# Side-chain changes in an antibody Fv against a sugar metabolism transcriptional regulator

The binder covered a largely helical surface of a sugar metabolism transcriptional regulator from Pseudomonadota, where hydrophobic side chains lay among charged ones. Each effect reported here rests on how a predicted interface was scored, so structures and outcomes alike were computed rather than measured.

Target: MILSELRDYLKTNQRAALIDLSHRFDADPDALRGMLDKWVAKGKVEKLPQGSPCGGGCCKCDPATTEIYEWVG

Starting design: VH: QVQLQQWGAGLLKPSETLSLTCAVYGGSLSNSIWSWIRQPPGKGLEWIGEIFDDRDTDYNPSLKSRVTISVDTSKNQFSLKLSSVTAADTAVYYCARTAFSSTGLAISNWGQGTLVTVSS VL: DVVMTQSPLSLPVTPGEPASISCRSSQSLLSSNGRTLLDWYLQKPGQSPQLLIYLASKRASGVPDRFSGSGSGTDFTLKISRVEAEDVGVYYCMQSHVLPLTFGQGTKVEIK

Predicted complex (target, then binder):
């Protein structure tokens, strides 16, 4: 089942881009965001600040920049 | 297109165990969250808990010592047991589904509801 | 638990008039992935609840465009631009950001 496999993949790999998850699980990105909402709600996963303001002072934000999720559980 | 049909005993005595079953039509149990929600007569909605991947459960902390949600994959069904019932457990009970789609964690499908009355 | 507070709890309406229902959460419903996990349900008399609005502002399939949702953070609004007789029932907001899932108290909409 994709929901548990998604959790286990992130636990093992520590972080992944949403586009790579979409390809790995052959799943629509919005369906994966729904599953990730569940793991975020359970405190197991967080979305990294991406595409996004540069925390280190270098930055161009591109709205098409890939979302990255990290295992925190 | 997914439809939920539920059943179970509607009248219980105090201390008995509430047992309800929900059958899933037009889809499989996989890739969804299956939940139970209740509504005391004339009152609001209370989430009881949920199950996914046949075994992973989350229960409302207010009920978790008395609640078991389980699946029967061979019958495409999931169930609720609530032990040690009292009059406070009198409610309409709904089975429900969250599909993983662009709708996030919204509940997309609801069963028809089952009134369970606990006599005093 | 996240407390969801609706107002008003009772809303008598005249058909053809607009209606507005407020929902407030005790904490932000914005997920770390930028999604606002607030939904609206309608329970018509004698029926199960049905989804109207998800992610604060998006209409579920088959929901008429007279229904709209708005808001962010902790303050949310459901609007009906012109109430019809079939719109009577109890409206609930629900948050799915934090377990346990929690509902507002409900707003009963009825014809005057």
């Amino acid at each position: 089942m994709i929901l548990s496999e998604l959790r286990d993949y992130l636990k093992t790999n520590q972080r992944a881009a949403l586009i790579d998850l979409s390809h790995r699980f052959d799943a629509d990105p919005d369906a994966l965001r729904g599953m990730l909402d569940k793991w975020v709600a359970k405190g197991k996963v967080e979305k990294l600040p991406q595409g996004s303001p540069c925390g280190g002072g270098c930055c161009k934000c591109d709205p098409a920049t890939t979302e990255i999720y990290e295992w925190v559980g | 297109q997914v439809q939920l049909q539920q059943w179970g005993a509607g009248l219980l005595k105090p201390s008995e165990t509430l047992s309800l079953t929900c059958a899933v039509y037009g889809g499989s149990l996989s890739n969804s969250i299956w939940s139970w929600i209740r509504q005391p007569p004339g009152k609001g909605l209370e989430w009881i808990g949920e199950i996914f991947d046949d075994r992973d459960t989350d229960y409302n902390p207010s009920l978790k010592s008395r609640v078991t949600i389980s699946v029967d994959t061979s019958k495409n069904q999931f169930s609720l047991k609530l032990s040690s019932v009292t009059a406070a457990d009198t409610a309409v009970y709904y089975c429900a589904r969250t599909a993983f789609s662009s709708t996030g964690l919204a509940i997309s499908n609801w069963g028809q509801g089952t009134l369970v009355t606990v006599s005093s | 638990d996240v407390v969801m507070t609706q107002s008003p709890l009772s809303l008598p309406v005249t058909p053809g008039e607009p209606a507005s229902i407020s929902c407030r959460s005790s904490q932000s419903l914005l997920s770390s992935n930028g999604r606002t996990l607030l939904d609206w349900y309608l329970q018509k008399p004698g029926q199960s609840p049905q989804l109207l609005i998800y992610l604060a502002s998006k209409r579920a399939s088959g929901v008429p465009d007279r229904f709209s949702g708005s808001g962010s953070g902790t303050d949310f609004t459901l609007k009906i631009s012109r109430v019809e007789a079939e719109d009577v029932g109890v409206y609930y907001c629900m948050q799915s950001h934090v377990l346990p899932l929690t509902f507002g108290q409900g707003t009963k909409v009825e014809i005057k």

Binder residues are marked HC (heavy chain) or LC (light chain) and numbered sequentially along each chain; unmarked residues belong to the target. At the start, HC Phe52 packed against Leu3, Lys38 and Trp39, acidic CDR-H2 residues paired with Arg7, Lys38 and Lys42, and CDR-L1 gathered around Asp37.

## HC D58F + LC N33S

Were the binder to take on HC D58F + LC N33S, the predicted result would be a loss of binding. HC Asp58 had formed salt bridges with Lys38 and Lys42, while LC Asn33 had hydrogen-bonded to Asp37 and rested against Lys47 and Tyr69. The variant could not be placed reliably, and the lost charge, the shorter side chain or both may have been responsible.

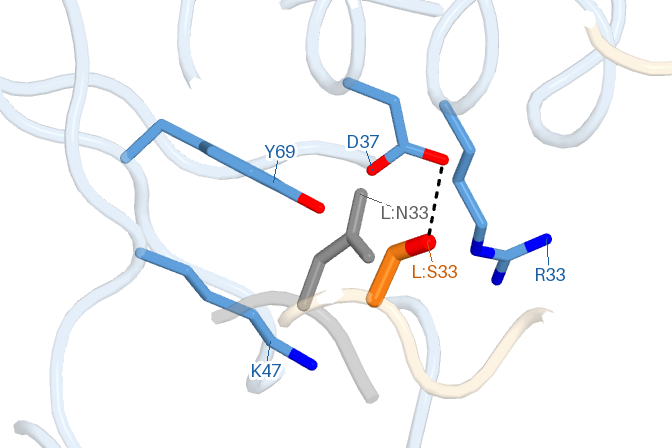
LC N33S near Arg33, Asp37, Lys47 and Tyr69, with the old side chain gray, the new one orange and target residues blue. These views use one predicted model apiece and draw its polar contacts as dashes; a bond that most other predictions lack is treated as absent in the text.

## HC I33Q + HC G104Y

The modelled interaction of the HC I33Q + HC G104Y variant lost strength against the working design. HC Ile33 in CDR-H1 had packed against Lys38, and HC Gly104 in CDR-H3 had only grazed Gly34. No dependable pose emerged. Glutamine may have weakened a nonpolar contact, or tyrosine may have lacked room.

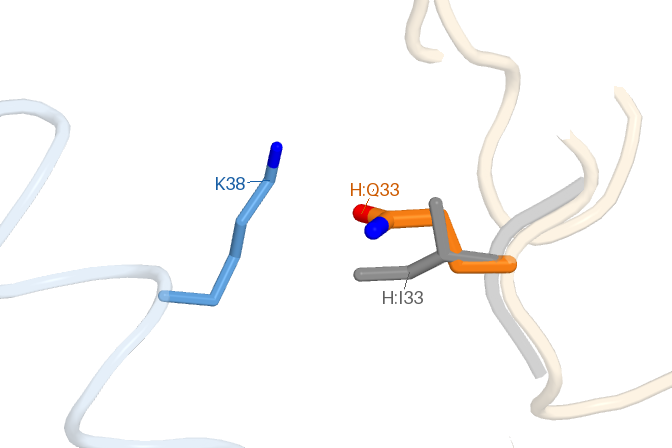
HC I33Q beside Lys38, with the variant laid onto the earlier design's pose.

## HC F52Q + HC D58Y

In this model, HC F52Q + HC D58Y appeared to leave the binder far worse at binding the target. The changes removed both the ring lying against Leu3, Lys38 and Trp39 and the carboxylate paired with Lys38 and Lys42. The binding pose became uncertain, and the two effects could not be separated.

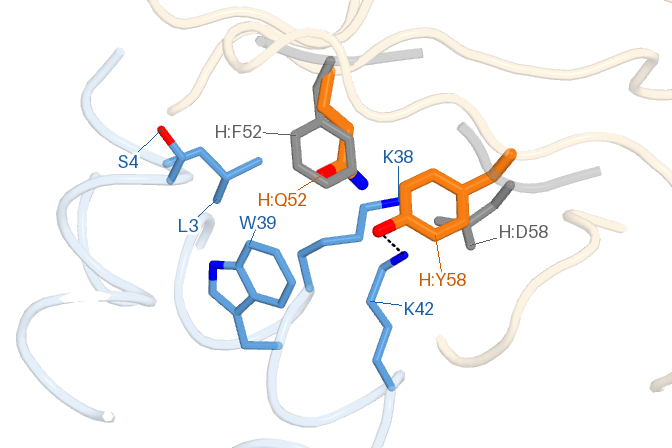
HC F52Q + HC D58Y with Leu3, Ser4, Lys38, Trp39 and Lys42.

## HC F52L

With HC F52L alone, the predicted result was an improvement in binding. Leucine kept the packing against Leu3 and Trp39 but gave up Lys38. HC Ile33 now reached Leu3, and salt bridges formed from HC Glu50 to Lys42 and from HC Asp54 to Arg7, although contacts with Ile2 and Ser4 were lost. The smaller hydrophobic side chain probably let CDR-H2 settle differently. This became the working design.

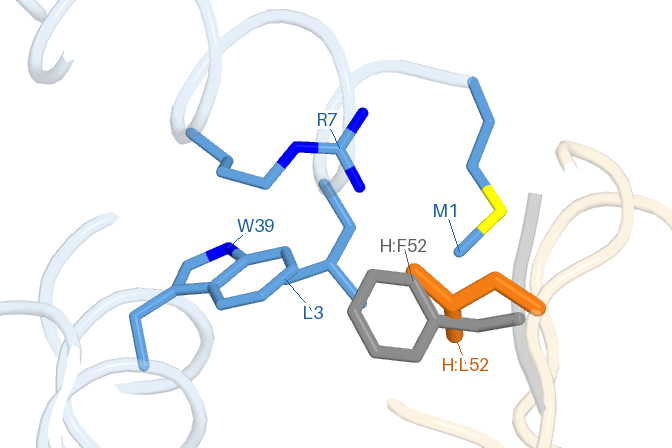
HC F52L with Met1, Leu3, Arg7 and Trp39, the old binder laid onto the new pose.

## HC I33L + LC N33L

The HC I33L + LC N33L variant roughly kept the predicted strength of the working design. HC Leu33 held Lys38 but lost Leu3. LC Leu33 traded hydrogen bonds to Asp37 and Tyr69 for packing against those residues and Lys47, while backbone hydrogen bonds to Lys47 and Ala41 disappeared elsewhere. Added packing may have offset the polar losses. Neither change was kept.

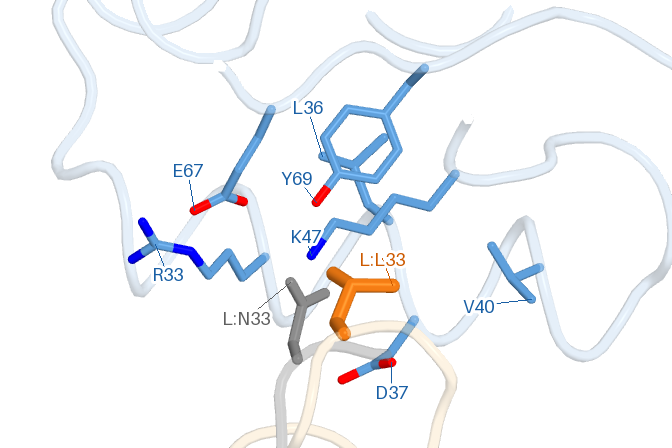
LC N33L among Arg33, Leu36, Asp37, Val40, Lys47, Glu67 and Tyr69.

## LC N33F

LC N33F appeared to leave the modelled binder worse at binding. The ring packed against Arg33, Leu36, Asp37, Lys47 and Tyr69, but could not make asparagine's hydrogen bonds to Asp37 and Tyr69. Since leucine had been tolerated in the preceding pair, the ring's bulk probably added to the cost.

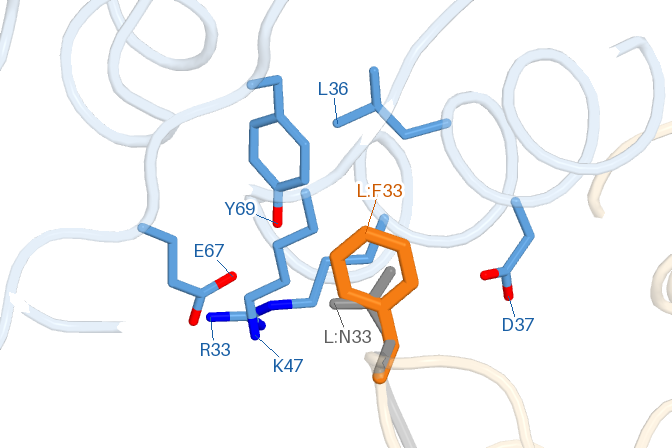
LC N33F among Arg33, Leu36, Asp37, Lys47, Glu67 and Tyr69.

## HC S32Y + HC F100L

Were the binder to adopt HC S32Y + HC F100L, binding would be expected to improve. HC Tyr32 only brushed Met1, as serine had, and HC Leu100 in CDR-H3 packed against Leu3 and Lys38, as phenylalanine had. These contacts did not explain the gain, and neither change was tested alone. Both were carried forward.

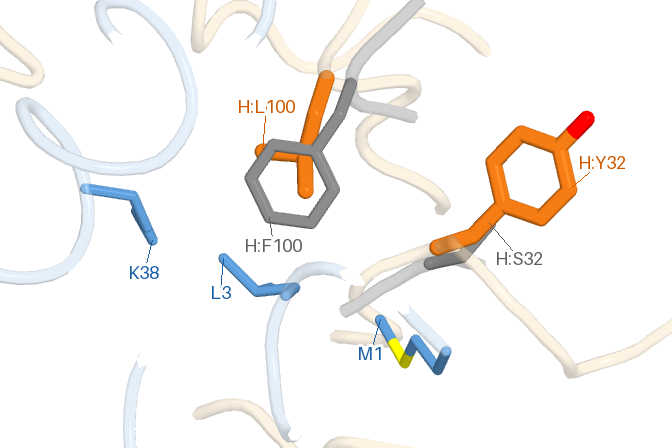
HC S32Y + HC F100L with Met1, Leu3 and Lys38.

## HC I33Y + HC L105I

The computed interaction of the HC I33Y + HC L105I variant was weaker than that of the working design. HC Tyr33 kept Leu3 and Lys38, reached Lys42 and hydrogen-bonded to Trp39, while HC Ile105 retained leucine's contacts with Asp37 and Lys38. However, HC Leu52 lost Trp39 and HC Asp54 lost Arg7. The larger ring may have displaced CDR-H2, though the isoleucine could also have contributed.

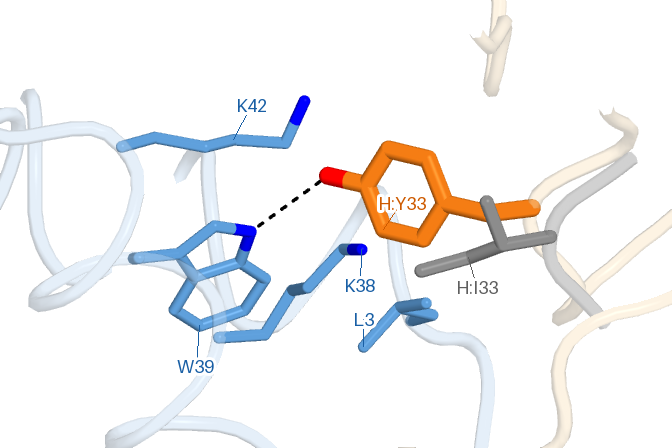
HC I33Y with Leu3, Lys38, Trp39 and Lys42.

## LC N33R + LC L101N

In the model, LC N33R + LC L101N left the binder much worse at binding. LC Asn33 had hydrogen-bonded to Asp37, Lys47 and Tyr69, whereas arginine merely lay against Lys47; LC Ser31 and LC Ser32 also lost hydrogen bonds. A long cation may fit poorly near Arg33 and Lys47. LC position 101 had no stable target contact in either form, but an indirect effect remained possible.

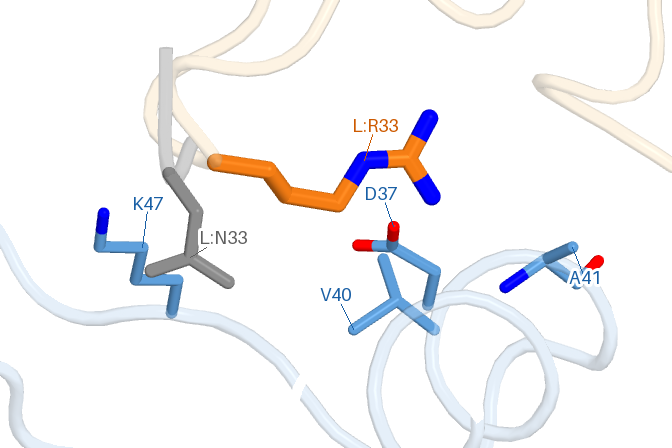
LC N33R with Asp37, Val40, Ala41 and Lys47, the old binder laid onto the new pose.

## HC L105F + LC S96Y

With HC L105F + LC S96Y, the predicted result was essentially no change in binding. HC Phe105 kept Lys38 and exchanged Asp37 for Leu3, Gly34 and Met35, while HC Leu52 lost Leu3. LC position 96 in CDR-L3 stayed at the fringe of Ala41. Packing seemed to have been redistributed without net benefit, and the pair was not retained.

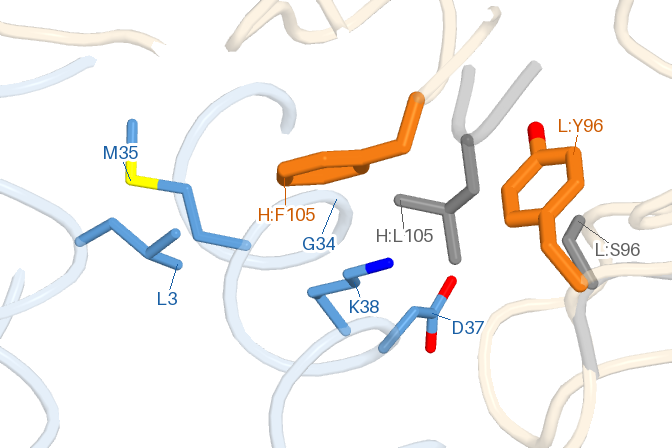
HC L105F + LC S96Y with Leu3, Gly34, Met35, Asp37 and Lys38.

## HC D54I + LC S32D

The HC D54I + LC S32D variant lost much predicted strength against the working design. Isoleucine gave up the salt bridge to Arg7 and found no lasting partner. LC Asp32 still lay against Lys47, but lacked serine's backbone hydrogen bond and formed no salt bridge despite its opposite charge. The hydrogen bond from LC Leu99 to Ala41 also went. Either change could have contributed.

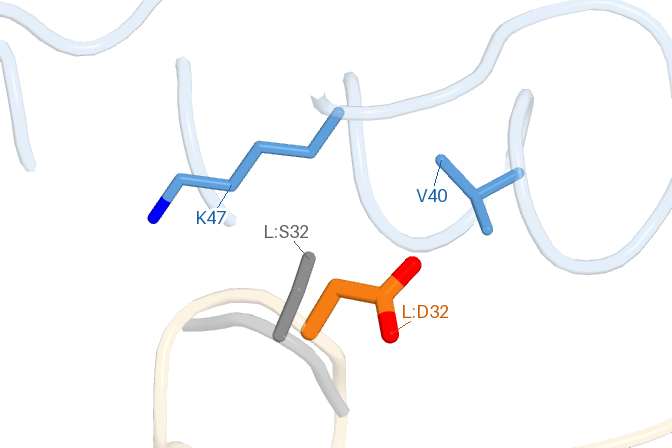
LC S32D beside Val40 and Lys47.

## HC L105Y

In this model, HC L105Y appeared to make binding far worse. Leucine had packed against Asp37 and Lys38, but tyrosine kept only Lys38. Phenylalanine had been tolerated alongside LC S96Y, which suggested that the hydroxyl, more than ring size alone, was difficult to accommodate against this helix.

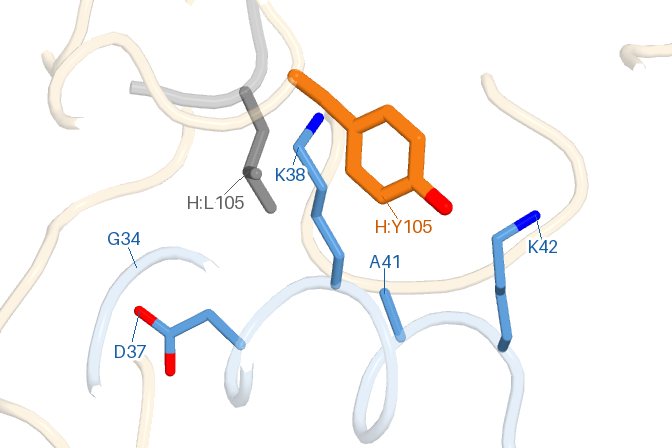
HC L105Y with Gly34, Asp37, Lys38, Ala41 and Lys42.

## HC D54N

Were the binder to take on HC D54N, the predicted result would be a large loss of binding. Asparagine rested against Ser4 instead of forming a salt bridge with Arg7. Because it matches aspartate closely in size, the result pointed to the negative charge as the important property. This also fitted the loss in the earlier pair containing HC D54I.

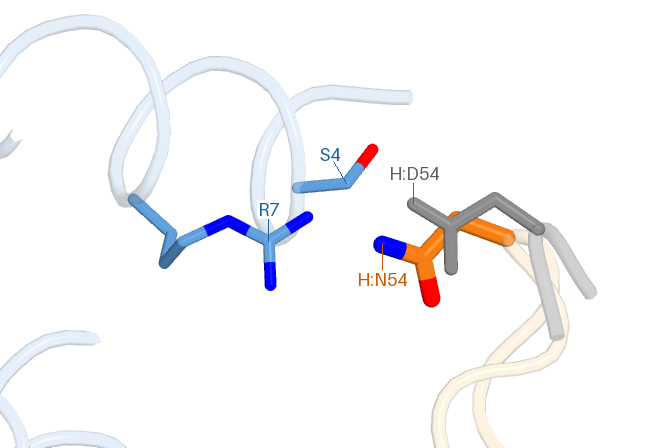
HC D54N with Ser4 and Arg7.

## HC L52F + HC D56T

The modelled interaction of the HC L52F + HC D56T variant fell far below that of the working design, and its pose could not be assigned with confidence. Phenylalanine reversed the earlier favorable change at Leu3 and Trp39, while threonine removed a carboxylate paired with Arg7. Both plausibly mattered, but the cost of HC D56T was not isolated.

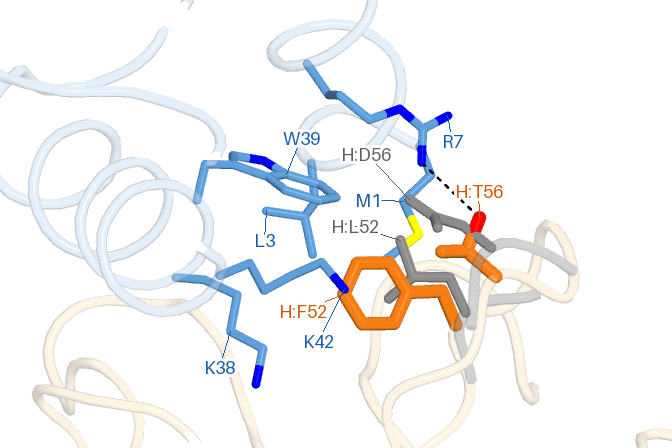
HC L52F + HC D56T with Met1, Leu3, Arg7, Lys38, Trp39 and Lys42.

## HC L105V

HC L105V appeared to leave the binder worse at binding in the model. Where leucine had packed against Asp37 and Lys38, valine only skimmed Gly34 and Lys38. The shorter side chain probably could not bridge the gap to the helix.

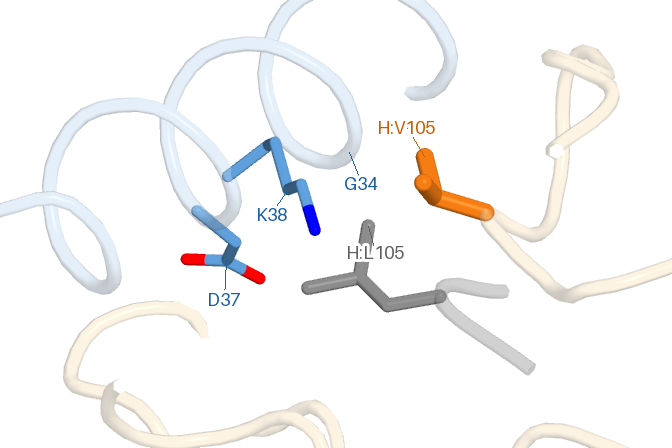
HC L105V with Gly34, Asp37 and Lys38.

## LC H97V

With LC H97V, the expected result was an improvement in binding. Histidine and valine at this CDR-L3 position both made only glancing contact with Ala41, but LC Asn33 gained a hydrogen bond to the Arg33 backbone. The benefit may therefore have come indirectly, through the arrangement of the LC loops. The change joined the working design.

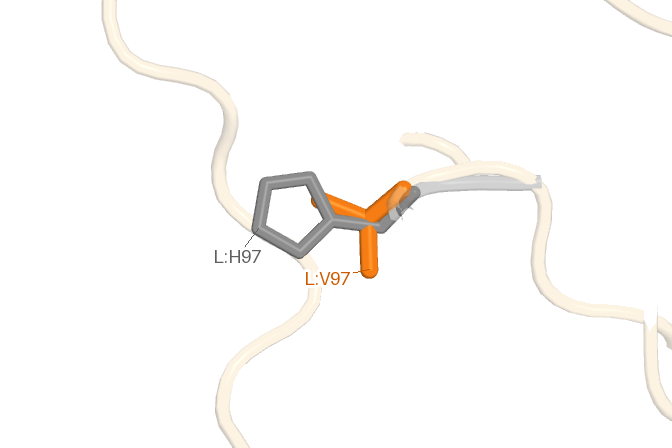
LC H97V, with no target residue close enough to be drawn.

## HC R55G + HC S101V

The HC R55G + HC S101V variant gained predicted strength over the working design. Neither position held a steady target contact before or after. HC Leu100 shifted from Leu3 to Met1 and Ala31, and HC Ile33 gained Met1, while HC Leu105 lost Asp37 and LC Asn33 lost its bond to the Arg33 backbone. Altered loop shape or removal of positive charge from the loop facing Arg7 might explain the gain. Both changes were kept.

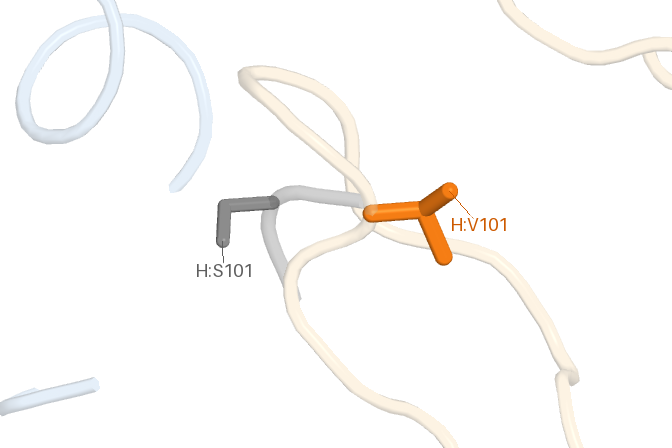
HC S101V, with no target residue close enough to be drawn.

## Final design and target preferences

The best design overall carried HC S32Y + HC F52L + HC R55G + HC F100L + HC S101V + LC H97V. It was predicted to bind far better than the starting design, and its interface was modelled with confidence.

Final design: VH: QVQLQQWGAGLLKPSETLSLTCAVYGGSLSNYIWSWIRQPPGKGLEWIGEILDDGDTDYNPSLKSRVTISVDTSKNQFSLKLSSVTAADTAVYYCARTALVSTGLAISNWGQGTLVTVSS VL: DVVMTQSPLSLPVTPGEPASISCRSSQSLLSSNGRTLLDWYLQKPGQSPQLLIYLASKRASGVPDRFSGSGSGTDFTLKISRVEAEDVGVYYCMQSVVLPLTFGQGTKVEIK

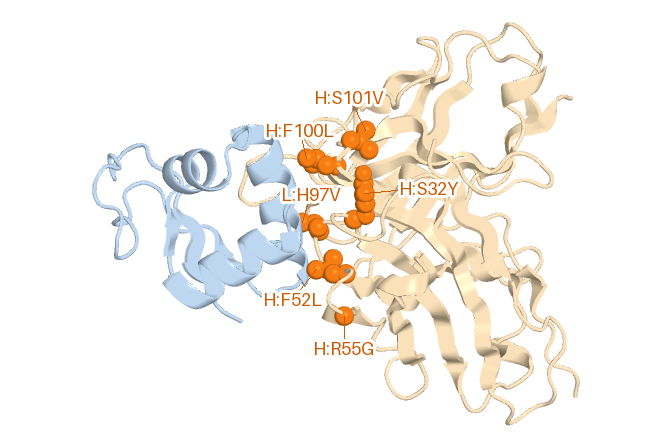
The final complex, with the target pale blue, the binder pale orange and side chains that differ from the start as orange spheres.

The predictions favored medium-sized aliphatic side chains over Met1, Leu3, Ala31, Met35, Trp39 and the stem of Lys38, supplied by HC Ile33, HC Leu52, HC Leu100 and HC Leu105. Leucine outperformed phenylalanine at HC position 52, and both tyrosine and valine at HC position 105.

Around that core, they favored carboxylates: HC Asp54 and HC Asp56 facing Arg7, HC Glu50 facing Lys38 and Lys42, and HC Asp58 facing Lys42. The evidence was clearest for HC Asp54. On the LC side, small polar residues at positions 31 to 33 suited Asp37, Lys47 and Tyr69, supported by the salt bridge from LC Arg35 to Asp37 and the backbone hydrogen bond from LC Leu99 to Ala41.

The predictions argued against neutralizing the acidic CDR-H2 residues, shortening HC Leu105 or replacing it with tyrosine, and placing phenylalanine, or probably arginine, at LC position 33.